# Side-chain replacements in a minibinder against an archaeal glycosyltransferase

The target, a glycosyltransferase sequence from a Nitrososphaeraceae archaeon: MVNIVHINLNARGGSERLTLAVIRALKEDNDMDIDIDLTTLQKPDVHKIEETYGKTGLMAVRNINRVNIIPSIENVQLKKKYDLIINTHGDMFPFSQKDFSKDNAITYCHFPLAKYLIDVENEEYARLIYGQRFSDMVEYKKHLHLARNAYIDMIRNSTVLTNSEYSRKAIYKTFKIDSTVLSPPVDVDLFRKAVLFS

The starting 86-residue minibinder: NEKFAIKLVSALQAVALTFGGPSSPERRKDMNESLLNFVEEQFEDNGLSPEEVEEMYEVVAEVLREQGVSDEEIEERKERYLRKLQ

In silico complex, binder last:
Amino acid sequence: MVNIVHINLNARGGSERLTLAVIRALKEDNDMDIDIDLTTLQKPDVHKIEETYGKTGLMAVRNINRVNIIPSIENVQLKKKYDLIINTHGDMFPFSQKDFSKDNAITYCHFPLAKYLIDVENEEYARLIYGQRFSDMVEYKKHLHLARNAYIDMIRNSTVLTNSEYSRKAIYKTFKIDSTVLSPPVDVDLFRKAVLFS
Amino acid sequence: NEKFAIKLVSALQAVALTFGGPSSPERRKDMNESLLNFVEEQFEDNGLSPEEVEEMYEVVAEVLREQGVSDEEIEERKERYLRKLQ
């Protein structure tokens, strides 16, 4: 059983294309009946997604687990265990599951934005994301640090992939972990092999 | 209530980040619609009263404006949502 973690497929960009390609590749394996759940914040608008990408594997997903916003920063504990977790969103969705390990978790990190937000070296970007009212509140900054630390724990317990040498270097600088470059268009056979060997 | 507002703002910002900054007018429109839909989903999921919706819109409007959603669109969607509650 596979859990695919992606915060919002409705953005319909490169990260979302990758996620849908992984879902389709896993469902097209004739030798395996793989149950796939999707864990997300926002319900996918299947109509708009199919307008962008054509037919996808999204309708073949068994369950869509919408994370309630109340626990999102304090790491939502999924009650169900999975043989494999594939996080294709990257570094901004703090999400934990028991028994997270490099043997059962893959994270595709496009760029380590969490450090940017928390370290606030890019105040213009932080202002765009946080809003003026909340950007200086001590309690809000504590909340963001908790989210960053939760993601760091998750990504350190994953096999980490990324989109470029530039991003690989940034991930190492940010998290002190190694990652493997798997440039788009992504070879989905890597994900099929992860399911077989989990 | 203040904890709910902080969590709502944080989650709204997480949704905004999935767009990675709008690269075109079409993507800007998609981002704005997605952000407003997410806000409404949270109101429905948590059963907010009309008074609570008004209060929470004041909180999230600042974030929506910083993300590039116009005041006109924010007000239109707020009024539309409140009418649905009647």
């Amino acid at each position: 059983m596979v859990n695919i973690v992606h915060i919002n497929l409705n953005a319909r960009g490169g990260s979302e294309r990758l996620t849908l390609a992984v879902i389709r590749a896993l469902k097209e394996d004739n030798d395996m009946d793989i149950d796939i759940d999707l864990t997300t914040l926002q319900k996918p608008d299947v109509h708009k997604i199919e307008e962008t990408y054509g037919k996808t594997g999204l309708m073949a997903v068994r369950n869509i687990n919408r994370v309630n916003i109340i626990p999102s920063i304090e790491n939502v504990q999924l009650k169900k265990k999975y043989d494999l977790i594939i996080n294709t969103h990257g570094d901004m969705f703090p999400f934990s599951q028991k028994d997270f390990s490099k043997d059962n978790a893959i994270t595709y990190c496009h760029f380590p934005l969490a450090k940017y937000l928390i370290d606030v070296e890019n105040e213009e970007y932080a202002r765009l994301i946080y809003g003026q009212r909340f950007s200086d509140m001590v309690e809000y900054k504590k909340h963001l640090h908790l989210a960053r630390n939760a993601y760091i724990d998750m990504i350190r317990n994953s096999t980490v992939l990324t989109n470029s040498e530039y991003s690989r270097k940034a991930i190492y600088k940010t998290f002190k972990i190694d990652s493997t470059v798997l440039s788009p268009p992504v070879d989905v056979d890597l994900f099929r092999k992860a399911v077989l060997f989990s | 209530n203040e904890k709910f507002a902080i969590k709502l703002v944080s989650a709204l910002q997480a949704v905004a980040l999935t767009f990675g900054g709008p690269s075109s007018p079409e993507r800007r429109k998609d981002m704005n619609e997605s952000l407003l839909n997410f806000v409404e989903e949270q109101f429905e999921d948590n059963g907010l009263s009309p008074e609570e919706v008004e209060e929470m819109y004041e909180v999230v409007a600042e974030v929506l404006r910083e993300q590039g959603v116009s005041d006109e669109e924010i007000e239109e969607r707020k009024e539309r949502y409140l009418r649905k509650l009647q």

Binder helix 1 lay against target Ile69, Ile70, Tyr130, Tyr140 and His143. Helix 2 met target Arg12, Leu41, Gln42 and Arg66, while helix 3 reached target Arg133 and Phe134.

All structures and binding effects here are model predictions, and experiments might disagree. Each step was compared with the reference, meaning the best design up to that point.

## Step 1: p.Asp30Tyr and p.Gln67Met

The predicted binding call for this pair was essentially unchanged. In helix 2, Asp30 had formed a salt bridge with target Arg12. Tyrosine instead packed against target Asn10, Arg12 and Lys48 and hydrogen-bonded to the Asn10 backbone, perhaps an even trade. Binder position 67 made no lasting contact either way. The starting design remained the reference.

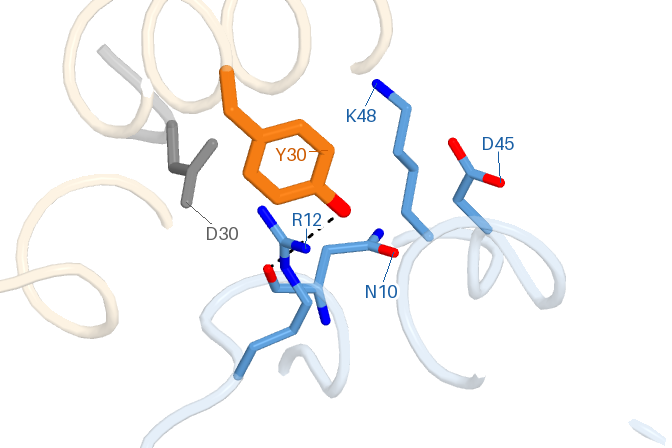
The p.Asp30Tyr replacement, old side chain gray and new orange, with target Asn10, Arg12, Asp45 and Lys48 in blue. Throughout, dashed lines are the polar contacts of just the one model drawn; a bond that most other predictions lack is treated as absent in the text.

## Step 2: p.Phe19Tyr and p.Ser34Asn

Compared with the reference, these replacements produced tighter predicted binding and were carried forward. Tyr19 in helix 1 rested on target Ala11, as phenylalanine had. Asn34 in helix 2 kept serine's hydrogen bonds to target Gln42 and added one to target Asn10. The longer amide plausibly suited this polar patch, though neither replacement was tested alone.

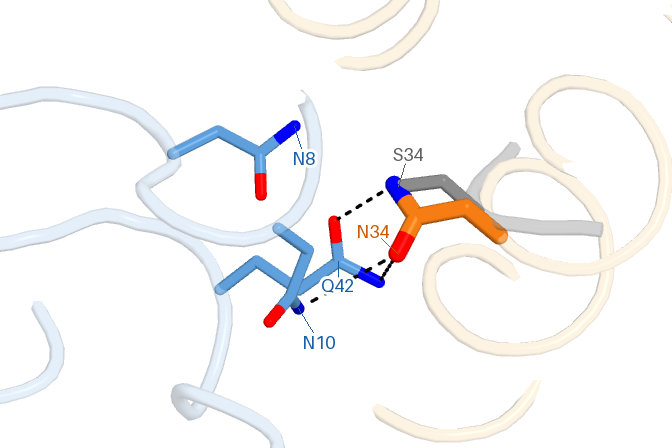
The p.Ser34Asn replacement with target Asn8, Asn10 and Gln42.

## Step 3: p.Gln13His, p.Phe38Glu and p.Glu41Asp

When these were modeled, the complex was strongly destabilized, with no reliable placement of the binder. Gln13 had hydrogen-bonded to target Tyr140 and the backbone of Ile129 and Tyr130. In helix 2, Phe38 had covered target Leu41 and Gln42, and Glu41 had paired with target Arg66. Any of the three changes could have been responsible, and all were dropped.

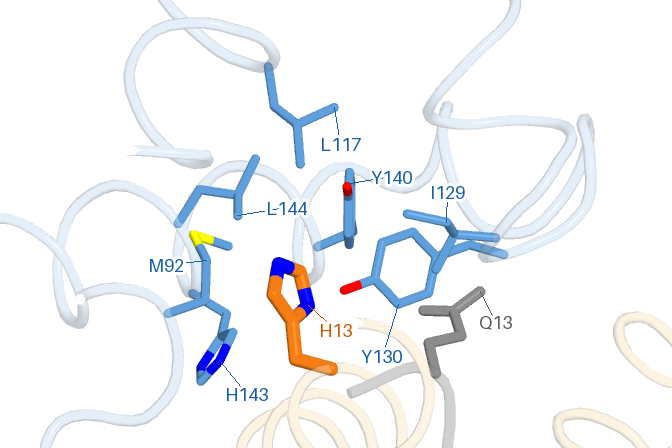
The p.Gln13His replacement with target residues including Ile129, Tyr130 and Tyr140.

## Step 4: p.Ala11Ile and p.Gln67Val

This variant showed poorer predicted binding and was discarded. Ala11 in helix 1 had touched target Ile69, and isoleucine reached Ile70 too. However, binder Gln42 lost target Ile69, and binder Asn34 lost a hydrogen bond to target Gln42, so the added bulk may have displaced helix 2. Binder position 67 still had no stable partner.

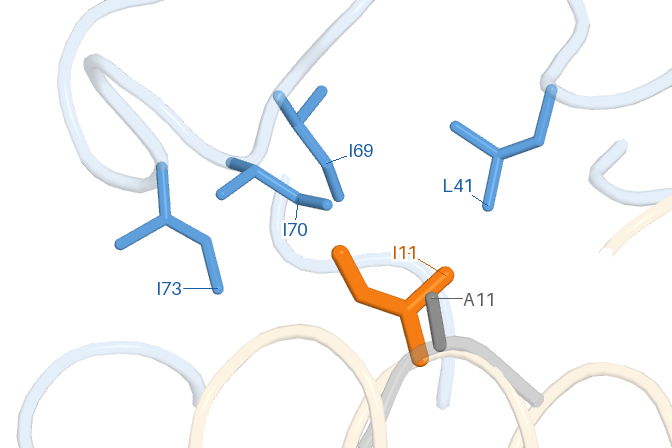
The p.Ala11Ile replacement with target Leu41, Ile69, Ile70 and Ile73.

## Step 5: p.Ser10Asn, p.Phe38Tyr and p.Glu41Gln

Given these replacements, the binder was expected to bind far worse, so the reference stood. Ser10 in helix 1 had hydrogen-bonded to target His143. Tyrosine added a hydroxyl to the ring that had packed on target Leu41, and glutamine removed the charge that had paired with target Arg66. The resulting complex was too uncertain to reveal new contacts.

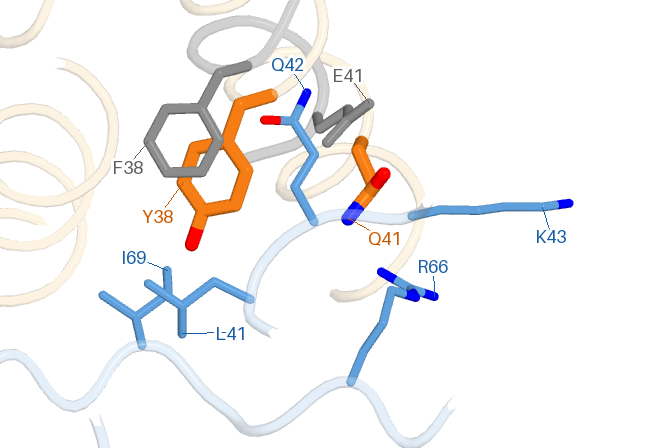
The p.Phe38Tyr and p.Glu41Gln replacements with target Leu41, Gln42, Lys43, Arg66 and Ile69.

## Step 6: p.Lys7Arg and p.Gln42Leu

Here the predicted call was improved binding, and the pair entered the reference. Lys7 in helix 1 had packed on target Ile70 and hydrogen-bonded to its backbone. Arginine, with more hydrogen-bond donors, extended both interactions to target Pro71. Binder position 42 in helix 2 switched from target Ile69 to Ile70, a natural hydrophobic partner for leucine. Either could have helped.

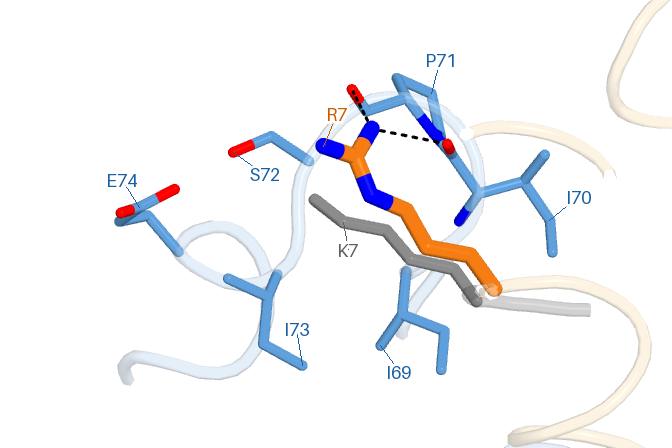
The p.Lys7Arg replacement beside the target stretch from Ile69 to Glu74.

## Step 7: p.Glu2Asp, p.Arg7Tyr and p.Ala11Asp

Relative to the reference, these helix 1 replacements gave looser predicted binding and were not kept. Asp2 lost glutamate's contact with target Met137. Tyr7 packed on target Ile70, Pro71 and His143 but lacked arginine's hydrogen bonds to the backbone. Asp11 put a charge against target Leu41 and Ile69, probably a poor match for those nonpolar side chains.

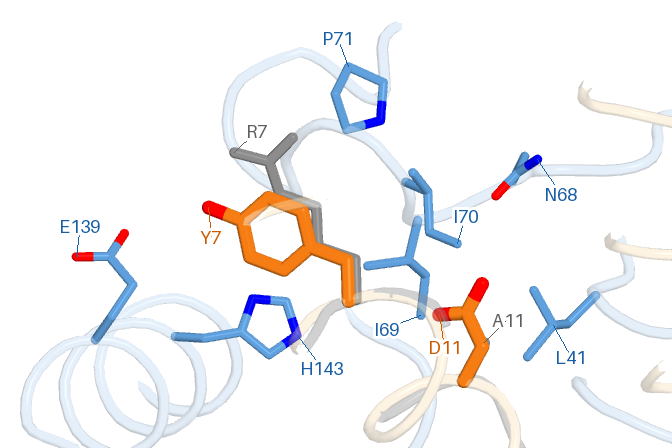
The p.Arg7Tyr and p.Ala11Asp replacements with target residues including Leu41, Ile69, Ile70, Pro71 and His143.

## Step 8: p.Phe4Tyr and p.Glu62Tyr

When this pair was modeled, the complex was largely unaffected, and the reference stayed. Tyr4 in helix 1 preserved phenylalanine's packing on target Ile70. In helix 3, Tyr62 gave up glutamate's salt bridge with target Arg133 and found no steady substitute, suggesting that this bridge contributed little.

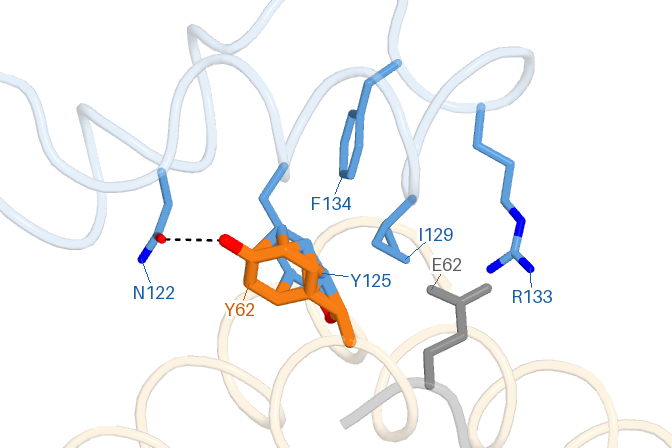
The p.Glu62Tyr replacement with target residues including Ile129, Arg133 and Phe134.

## Step 9: p.Phe38Leu and p.Glu41Ser

This variant showed much poorer predicted binding and was set aside. Leu38 still packed on target Leu41 and Gln42. Ser41, however, only grazed the target, losing the salt bridge to Arg66 and a hydrogen bond to the Lys43 backbone. Binder Leu8, Ala11 and Thr18 also lost packing. Glu41 may have been an anchor, but it was never changed without Phe38.

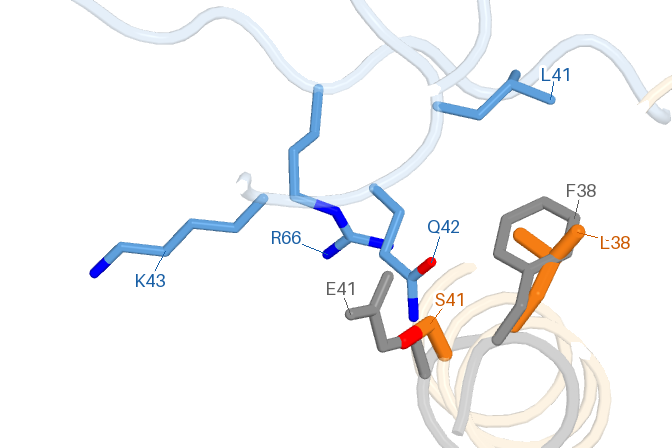
The p.Phe38Leu and p.Glu41Ser replacements with target Leu41, Gln42, Lys43 and Arg66.

## Step 10: p.Arg7Ser, p.Gln13Asp and p.Asn32Gln

With these replacements, the binder was expected to bind better, and it became the reference. Ser7 kept arginine's contacts except the hydrogen bond to the target Ile70 backbone. Asp13 in helix 1 retained the hydrogen bond to target Tyr140 and exchanged glutamine's Tyr130 contacts for a salt bridge with target Arg133, which binder Glu66 also engaged. That charge pairing was a plausible, unisolated source of the gain. Binder position 32 remained without a steady contact.

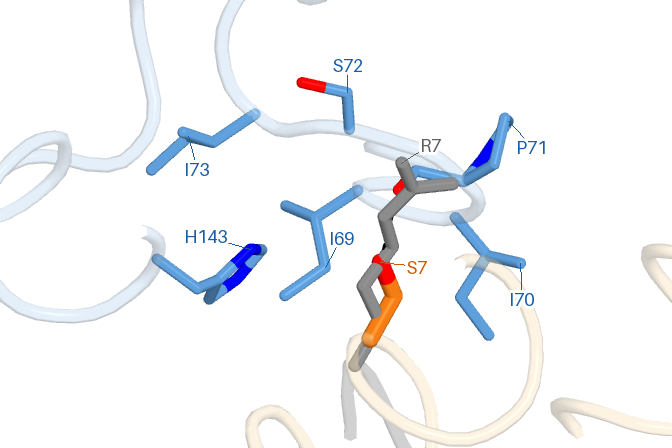
The p.Arg7Ser replacement with the target stretch from Ile69 to Ile73, plus His143.

## Step 11: p.Ser7Arg and p.Val15Phe

The predicted call was about the same binding, leaving the reference in place. Arg7 kept serine's hydrogen bond to the target Pro71 backbone and packed on target Ile70 and His143. Phe15 in helix 1 added target Gln42 to valine's contact with target Asn8. Meanwhile, binder Asn34 lost hydrogen bonds to target Asn10 and Gln42, possibly offsetting the gains.

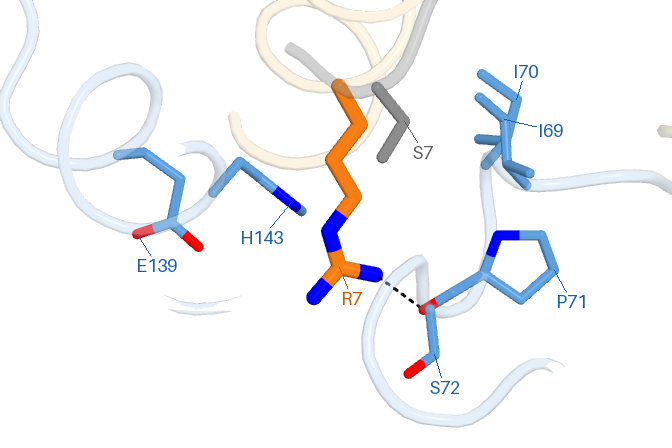
The p.Ser7Arg replacement with target residues including Ile70, Pro71 and His143.

## Step 12: p.Lys3Arg and p.Val9Ile

These conservative helix 1 replacements produced roughly equivalent predicted binding and were not adopted. Binder position 3 only brushed target Pro71 with either side chain. Ile9 packed on target Arg133 and Tyr140 just as valine had, so its extra carbon apparently added little.

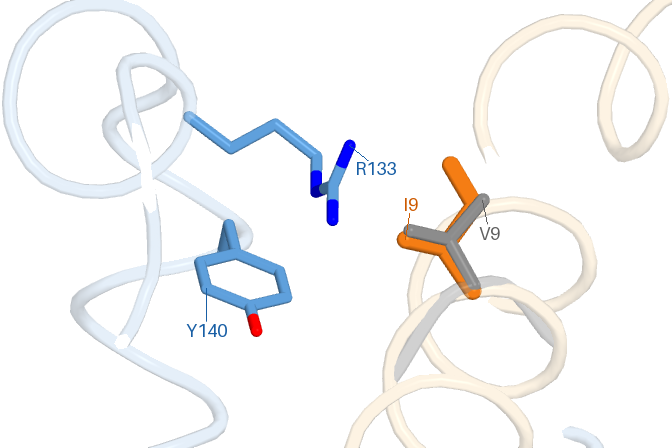
The p.Val9Ile replacement with target Arg133 and Tyr140.

## Step 13: p.Ser7Arg, p.Ser10Leu and p.Val15Phe

When these were modeled, the complex was stabilized, and all three were carried forward. Only p.Ser10Leu separated this variant from step 11, so leucine made the difference in this background. Serine had contacted target His143 alone. Leucine gave up that hydrogen bond but nestled among target Ile73, Tyr140, His143 and Leu144, apparently filling a hydrophobic pocket.

Arg7 now formed a salt bridge with target Glu74 and hydrogen-bonded to the backbone of Ile70 and Pro71. Phe15 again lay against target Asn8 and Gln42.

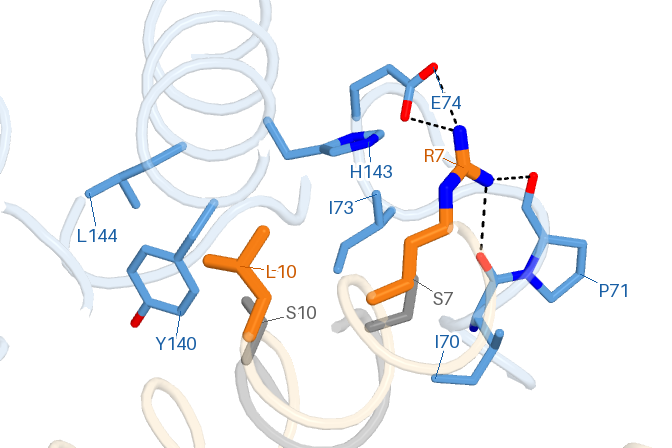
The p.Ser7Arg and p.Ser10Leu replacements with target Ile70, Pro71, Ile73, Glu74, Tyr140, His143 and Leu144.

## Step 14: p.Asp13Glu and p.Ser49Thr

This variant showed far poorer predicted binding and was dropped. Glu13 kept the hydrogen bond to target Tyr140 and packed on target Tyr130, but lost aspartate's salt bridge with target Arg133. Binder position 49, in a loop, made no lasting contact before or after. The lost bridge may have mattered, though the contacts did not establish why the drop was so large.

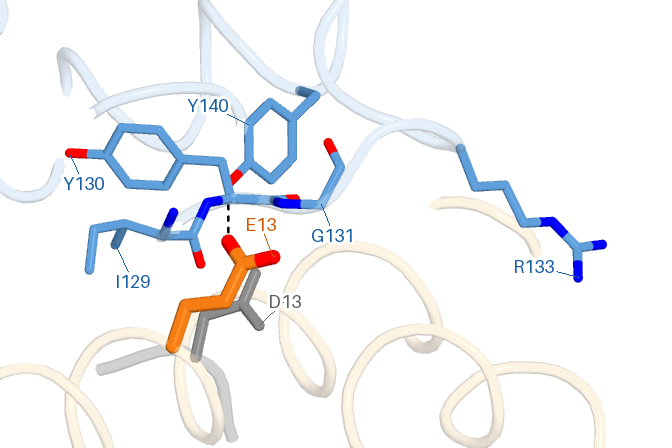
The p.Asp13Glu replacement with target Ile129, Tyr130, Gly131, Arg133 and Tyr140.

## Step 15: p.Asp13Glu and p.Ala14Gly

Given this pair, the binder was expected to bind about as well as the reference, which was retained. This time Glu13 held both the salt bridge to target Arg133 and the hydrogen bond to target Tyr140. Gly14 largely lost alanine's packing on target Phe93. Glutamate was therefore tolerable in some settings, perhaps because the smaller, more flexible neighbor let it reach the arginine.

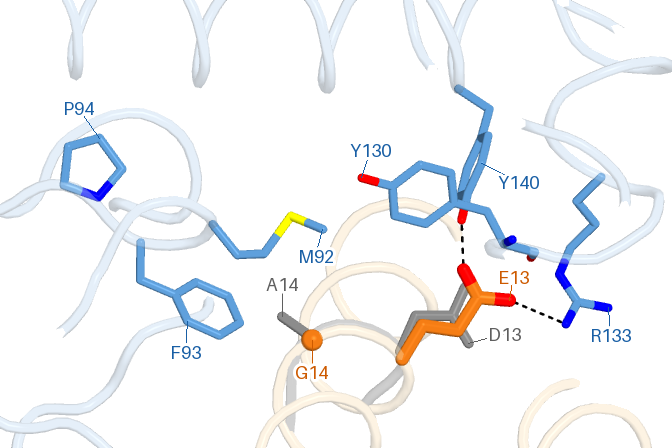
The p.Asp13Glu and p.Ala14Gly replacements with target residues including Met92, Phe93, Arg133 and Tyr140.

## What the predictions favored for this target

The best design came from step 13: NEKFAIRLVLALDAFALTYGGPSSPERRKDMQENLLNFVEELFEDNGLSPEEVEEMYEVVAEVLREQGVSDEEIEERKERYLRKLQ

It carried p.Lys7Arg, p.Ser10Leu, p.Gln13Asp, p.Val15Phe, p.Phe19Tyr, p.Asn32Gln, p.Ser34Asn and p.Gln42Leu. Its interface was modeled with confidence, and its predicted binding was far better than the starting design's.

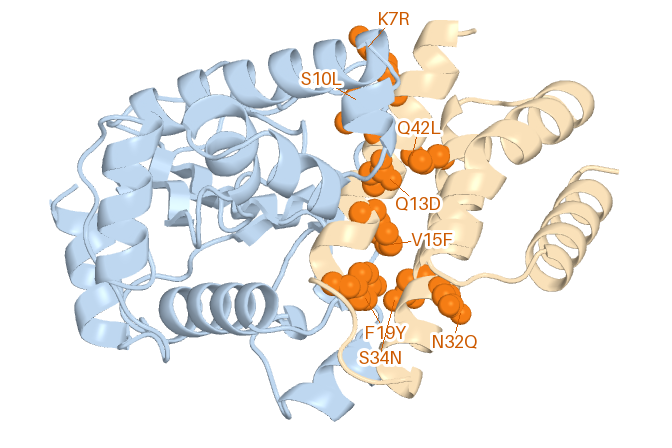
The whole final complex, target pale blue and binder pale orange, with side chains that differ from the start as orange spheres.

On binder helix 1, the predictions favored leucine at position 10 for the pocket around target Ile73 and Leu144, the best-isolated gain. They also favored an acid at 13 able to reach target Arg133 and Tyr140, with aspartate the safer choice. Position 7 suited a hydrogen-bond donor for the target backbone at Pro71, either arginine or serine.

On helix 2, the favored designs kept Phe38 against target Leu41 and Glu41 paired with target Arg66. Leu42 joined binder Phe4 in covering target Ile70, and Asn34 supplied a polar partner for target Gln42.

The clearest thing to avoid was replacing binder Phe38 and Glu41 together, which accompanied a large predicted loss every time. Bulk or charge at binder position 11 also looked unfavorable, although both were tested only alongside other replacements.